A tryptophan sits just ahead of the active-site cysteines in thioredoxin from Fundidesulfovibrio, offering a broad aromatic face at the protein's surface. This thioredoxin is our target, and the binder is an 85-residue miniprotein.

Target sequence: MSDTLKVTCPHCHTRNRVLKGKELAAECGKCHGSLFPGKPVDLTEADFARHVQETDVPLLVDFWAPWCGPCRGMANAYEEVARRLEPEIRAAKVNTETEQILAAQMGIRSVPTLILFKNGKAVDSISGALDANNLESWARSRAMY

Starting binder: HHEPLDYDPKFLRRIRRLYREFKRDLRAYFREHGIEEREDEEYSEEDKELIEEFLEENPRHRRFAVLVYTGAGRRFEEFFEKYLQ

The two are predicted to dock like this:
Amino acid sequence: MSDTLKVTCPHCHTRNRVLKGKELAAECGKCHGSLFPGKPVDLTEADFARHVQETDVPLLVDFWAPWCGPCRGMANAYEEVARRLEPEIRAAKVNTETEQILAAQMGIRSVPTLILFKNGKAVDSISGALDANNLESWARSRAMY
Amino acid sequence: HHEPLDYDPKFLRRIRRLYREFKRDLRAYFREHGIEEREDEEYSEEDKELIEEFLEENPRHRRFAVLVYTGAGRRFEEFFEKYLQ
């Protein structure tokens, strides 16, 4: 059983190893930013695969669009949940207007759509805005499996 | 409490062509290196290193890496059939 976790840097996307129990104080070895900043990471087509593949931390992803009212209505709740979930789960966002290839690849037909990734695989998804408590409960439930 | 997301069909047709090129090249690479294609199981660490090497040598294909690692390629192909009919 390893004493370390693989963690993808939310700032420069470099793979890091962190000591279990020391995650919140951990900094990226390359860019020196906090590895767990307590807020969602904005992902693009270029960096998404690394955050799914090169991490031991489950990844919750909000696929959203600027024109989407329910998406904007959920934004504050999602920011709070990102803080609550770290370091157990990483929260991320994908803007479907700028990342149309990625949205199509993930089969997104409506926004917001949440997908939980664990061990490189999509575990489950749900469409529609949720409040902070339901977001957190859903994510933790799917991360446990 | 959600809004439909509509894609431009011309955009999707272009992406389908690029995806087909990716799959052709990836399958050739898998044959050359003895890698078995996987949908539901994680690739070995050795195979992951080879797949990353392929993507580094073919940067135009990197946009499709998520489909390889997540096993979502079949679902993506079904998406084209449904949306482009």

Every structure and binding effect described here comes from computation rather than measurement. Each step changes the best design so far and is compared with it.

## Step 1: P4E

The binder's Pro4 lies in its N-terminal loop and only grazes target Trp67, Arg109 and Ser110. With P4E, predicted binding is about the same. Glutamate is just as loosely engaged, which suggests this side chain contributes little. Proline stays.

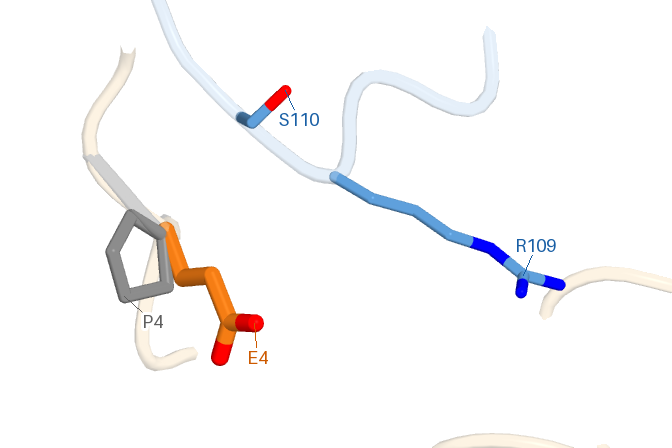
P4E beside target Arg109 and Ser110, with the old side chain in gray, the new one in orange and target residues in blue. Dashes in these pictures mark polar contacts in a single prediction; a bond that most other predictions lack is treated as absent in the text.

## Step 2: H1N+F76Y

Binder His1 makes a backbone hydrogen bond with target Ala129, while Phe76, in helix 4, rests against target Ala104 and Gln105. The pair H1N+F76Y ranks worse and is dropped. Asn1 adds contact with Ala129 and Tyr76 keeps the same partners, but binder His2 loses target Gly128. A hydroxyl may be unwelcome at position 76, though either change could be responsible.

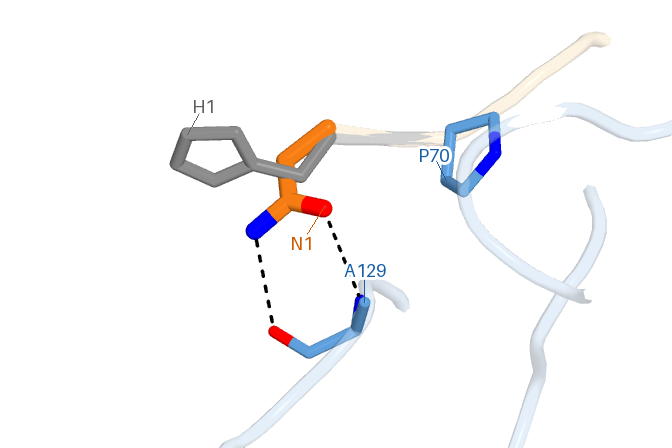
H1N with target Pro70 and Ala129.

## Step 3: L12F+F76M

L12F alters a helix 1 leucine that brushes target Ala104, and F76M replaces the ring lying on Ala104 and Gln105. Computed binding goes down sharply, so neither is kept. Phe12 reaches target Arg109 and Met76 retains the ring's partners, but the binder shifts and its His2 leaves target Ser110 and Gly128. Together the changes may disturb how the helices sit.

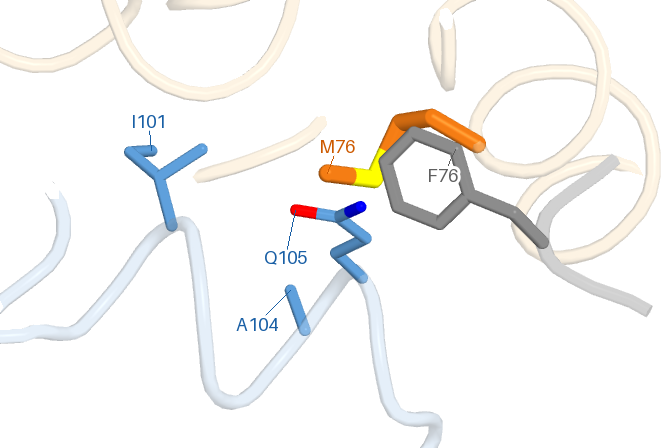
F76M with target Ile101, Ala104 and Gln105.

## Step 4: I15L

Binder Ile15, also in helix 1, leans on target Ile101. I15L is predicted to boost binding and joins the best design so far. Leucine touches the same residue, so the contacts do not explain the gain. It generally suits a helix better than beta-branched isoleucine does, and it may fit the available space more comfortably.

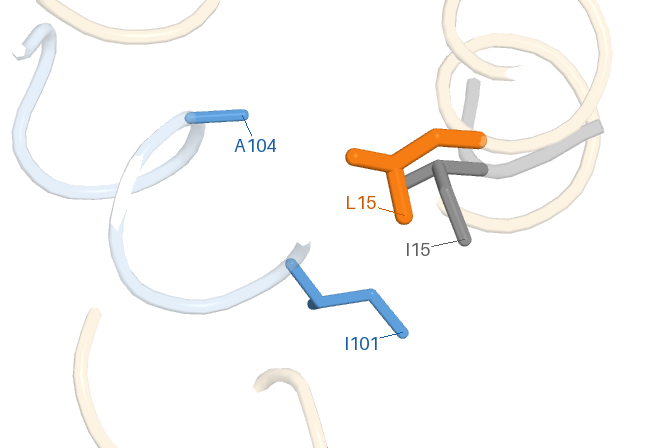
I15L near target Ile101 and Ala104.

## Step 5: L15V

L15V shortens the leucine that now meets target Ile101. Predicted binding is weaker, and Leu15 remains. Valine still reaches Ile101, but it is smaller and brings back beta branching, either of which could make it a poorer fit in this helix.

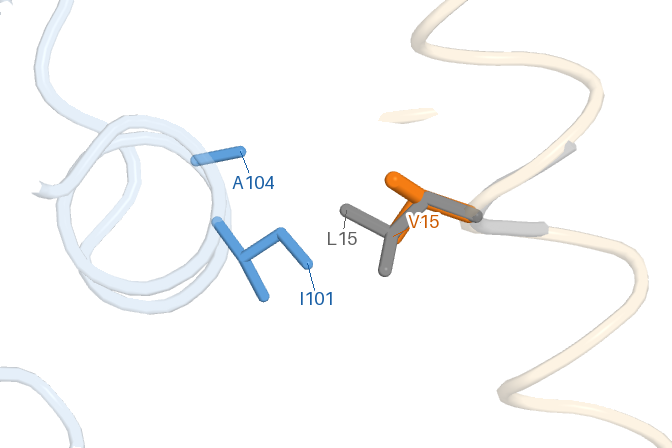
L15V near target Ile101 and Ala104.

## Step 6: H2P+V66L

Binder His2 lies against target Ser110 and Gly128, and Val66, in helix 3, against target Phe48 and Met106. H2P+V66L is predicted to be tolerated, with no real gain, and is not carried forward. Pro2 trades Ser110 for target Ser127, Leu66 adds target Ala49, and binder His1 loses its bond to target Ala129. These differences may be minor or may cancel.

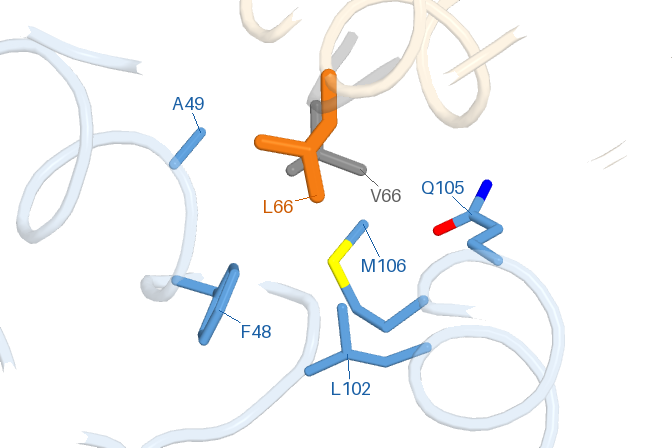
V66L among target Phe48, Ala49, Leu102, Gln105 and Met106.

## Step 7: L5W+R63N

Binder Leu5 nestles among target Trp67, Thr96, Ile108 and Arg109. Binder Arg63 forms a salt bridge with target Glu45 and also contacts Ile101 and Gln105. L5W+R63N is predicted to be severely damaging and is discarded.

The binder shifts, with Trp5 losing Thr96 and reaching target Ser110 and Val111. Asn63 hydrogen-bonds to the target backbone but cannot replace the charge pairing. Both the bulky ring and the missing salt bridge are plausible causes.

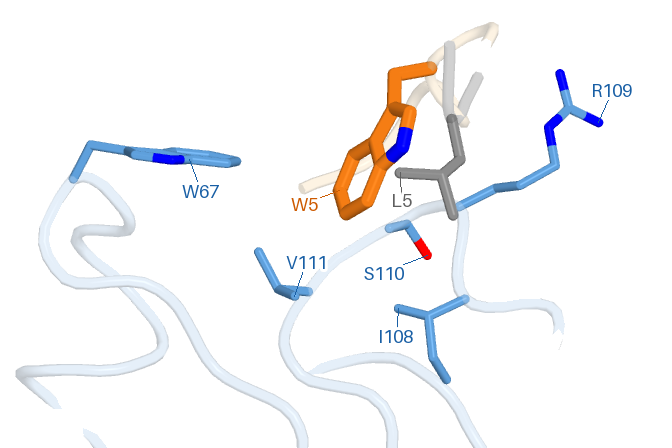
L5W with target Trp67 and Ile108 through Val111, the old binder laid onto the new pose.

## Step 8: L67V+Y69V

In binder helix 3, Leu67 touches target Gln105, while Tyr69 touches target Gln53 and bonds through its backbone to target Lys121. Computed binding goes up with L67V+Y69V, and both changes are kept.

The valines retain the glutamine contacts, and the backbone of Val69 now bonds to Gln53. Binder Thr70 and Arg75 gain contact with target Val52 and Met106, respectively, although binder Tyr7 loses hydrogen bonds. Smaller side chains may let this region settle closer, but the credit belongs to the pair.

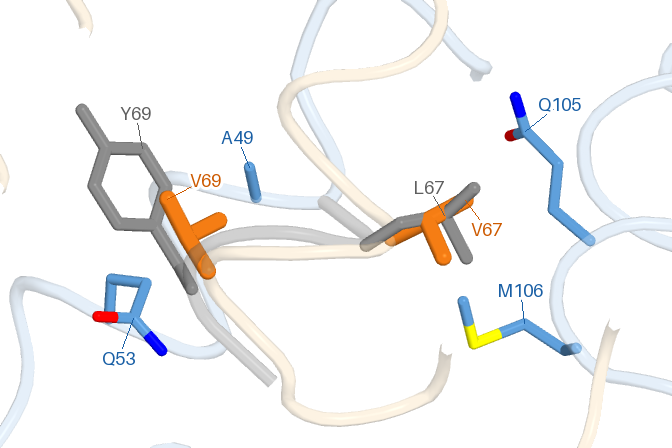
L67V+Y69V with target Ala49, Gln53, Gln105 and Met106.

## Step 9: V69H

V69H puts a ring back where binder Val69 meets target Gln53. The design ranks about level, so valine stays. His69 still touches Gln53, its backbone bond returns to target Lys121, and binder Thr70 loses target Val52. The position appears to accept more than one arrangement.

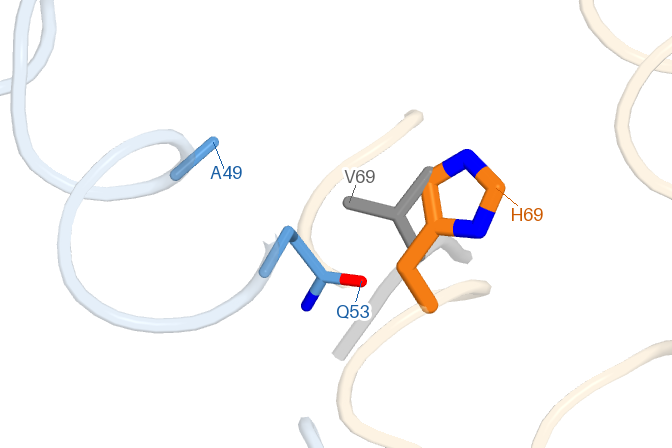
V69H beside target Ala49 and Gln53.

## Step 10: T70I+F79Y

Binder Thr70 sits on target Val52, and binder Phe79 covers target Ala104, Gly107 and Arg109. With T70I+F79Y, predicted binding is far weaker, and both are rejected.

Yet Ile70 adds target Gln53, Met106, Phe117 and Gly120, and Tyr79 bonds to the backbone of target Ile108. Elsewhere, binder Leu5 loses target Val111 and binder Arg75 loses Met106. The new contacts do not account for the drop, though they may come at the expense of the overall fit.

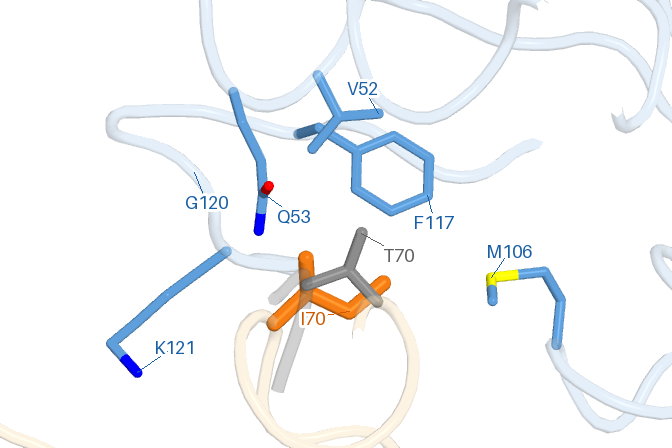
T70I among target Val52, Gln53, Met106, Phe117, Gly120 and Lys121.

## Step 11: L5Y+E42S

L5Y enlarges the leucine tucked between target Trp67 and Ile108, and E42S replaces a loop glutamate that pairs with target Lys121. The combination is predicted to diminish binding and is set aside. Tyr5 hydrogen-bonds to target Thr96 and Glu97 but leaves Ile108, while Ser42 finds no lasting partner. The new bonds probably fail to repay the lost hydrophobic contact, the lost salt bridge, or both.

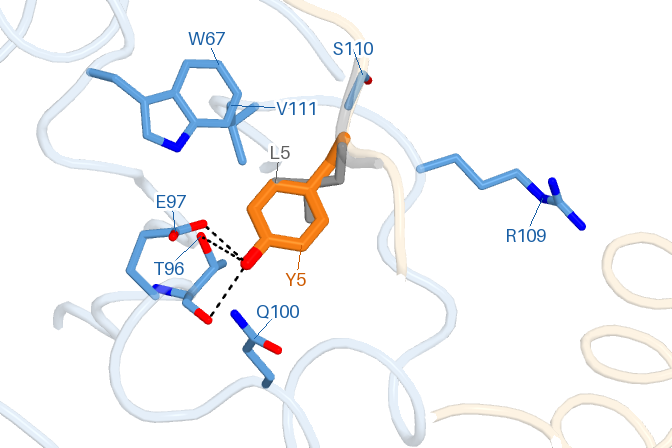
L5Y with target residues including Trp67, Thr96, Glu97 and Arg109.

## Step 12: L15A

In the best design so far, Leu15 only skims target Ile101 and Ala104. Trimming it with L15A ranks far worse, so leucine is retained. Ala15 does contact Ile101, but binder Val69 loses its bond to target Gln53 and binder Thr70 leaves target Val52. Such distant effects suggest that leucine's bulk supports the binder's own shape, which would also fit the valine result.

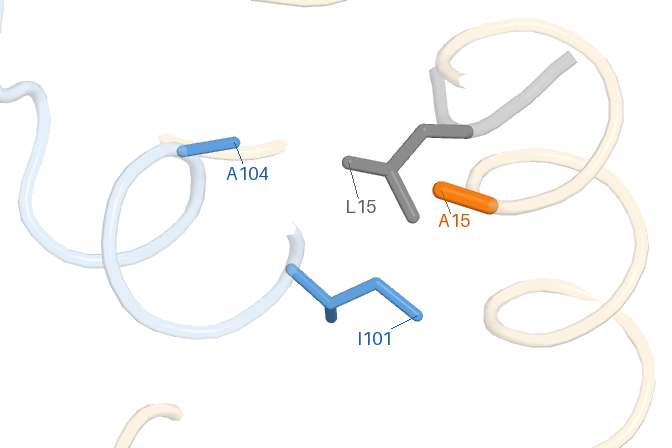
L15A near target Ile101 and Ala104.

## Step 13: E3P+L5I

Binder Glu3 lies on target Trp67 and Pro70, and binder Leu5 meets target Trp67, Thr96, Ile108, Arg109 and Val111. E3P+L5I is predicted to be advantageous and is carried forward.

Pro3 adds target Cys68, Ile5 keeps leucine's partners, and their backbone bonds to Val111 and Arg109 survive. Binder His2 gains a hydrogen bond to target Ser110 as His1 loses its bond to target Ala129. Proline may stiffen the loop against this nonpolar patch, and isoleucine favors an extended backbone, but the step does not separate their effects.

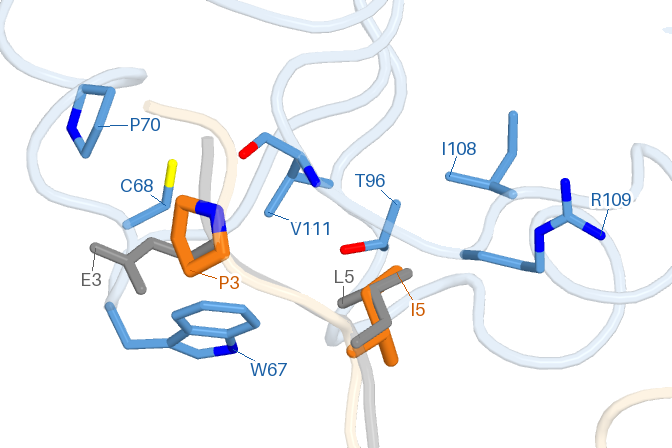
E3P+L5I with target Trp67, Cys68, Pro70, Thr96, Ile108, Arg109 and Val111.

## Step 14: R75Y

Binder Arg75, in helix 4, makes only glancing contact with target Met106, Gly107 and Ala122. R75Y sends computed binding steeply down and is not kept. Tyrosine has no stable target contact, and the contacts leave the size of the loss unexplained. Arginine's charge or its liking for helices may matter.

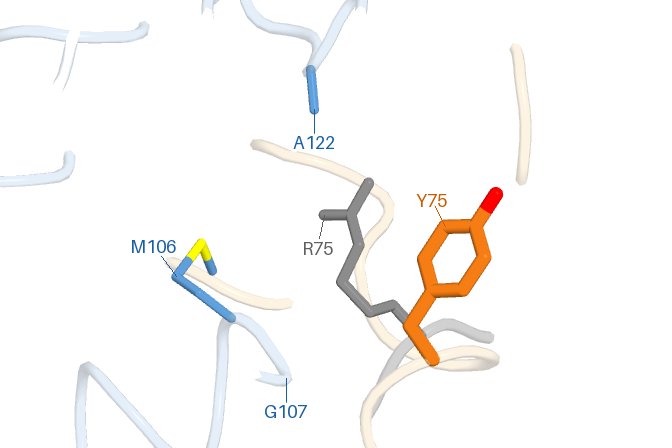
R75Y with target Met106, Gly107 and Ala122.

## Step 15: H2P

H2P now appears alone, replacing a histidine that bonds to target Ser110 and touches Ser127 and Gly128. Predicted binding is essentially unchanged, and His2 stays. Proline keeps those neighbors without the hydrogen bond, suggesting that the bond is dispensable.

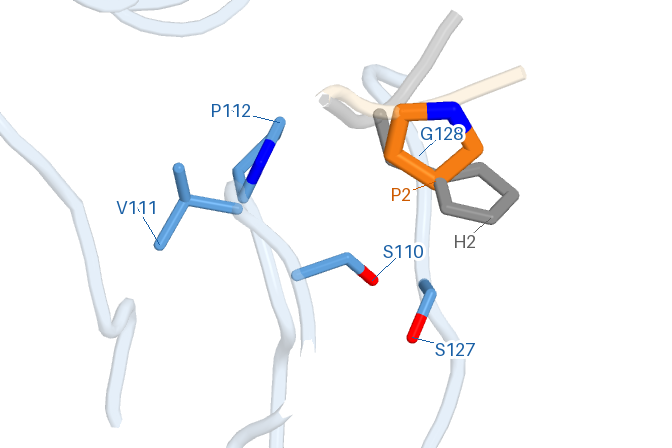
H2P with target Ser110, Val111, Pro112, Ser127 and Gly128.

## Step 16: P3Q+V66L

Binder Pro3 rests on target Trp67, Cys68 and Pro70, and binder Val66 on target Phe48 and Ala49. P3Q+V66L ranks worse and is dropped. Gln3 loses Cys68. Leu66 adds target Met106, but nearby hydrogen bonds to target Gln53 disappear. Since V66L is tolerated alongside H2P in step 6, losing proline is the likelier cause, although the surrounding design differs here.

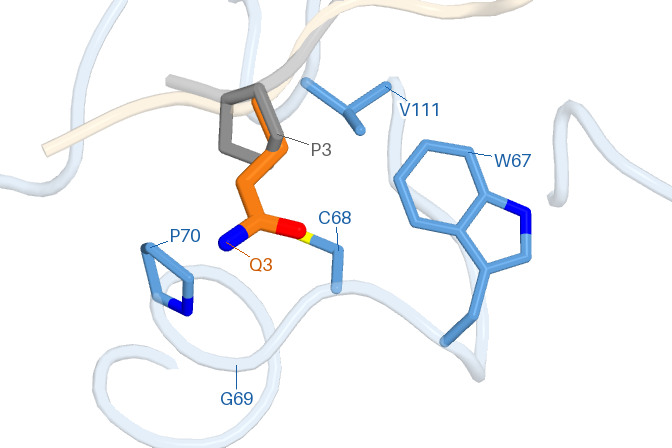
P3Q with target Trp67, Cys68, Gly69, Pro70 and Val111.

## What the target wants

The best design overall comes from step 13. It carries E3P+L5I+I15L+L67V+Y69V and ranks far better than the start, with a confidently predicted interface.

Final binder: HHPPIDYDPKFLRRLRRLYREFKRDLRAYFREHGIEEREDEEYSEEDKELIEEFLEENPRHRRFAVVVVTGAGRRFEEFFEKYLQ

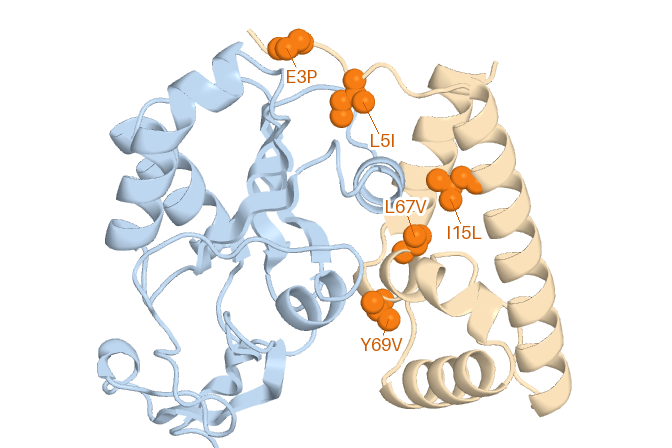
The final complex, with the target in pale blue, the binder in pale orange and side chains that differ from the start as orange spheres.

Around target Trp67, the predictions favor a loop that pairs its backbone with target Arg109 and Val111 and presents compact nonpolar side chains: proline at binder position 3 and isoleucine at 5. Positions 2 and 4 appear more forgiving.

Along target Gln100 to Arg109, the favored design uses phenylalanines at binder positions 11, 76 and 79, with leucine preferred at 15. Helix 3 offers small side chains, Val66, Val67, Val69 and Thr70, to the target surface around Phe48, Val52, Gln53 and Gln105. Binder Arg63 and Glu42 supply opposite charges for target Glu45 and Lys121.

The clearest things to avoid are shrinking binder Leu15 and replacing Arg75 with tyrosine. On the less certain evidence of paired changes, the predictions also disfavor aromatics at position 5, isoleucine at 70, removing either salt bridge, and the replacements tried for Phe76 and Phe79. Across this surface, they favor side chains that preserve the overall fit over ones that simply touch more of the target.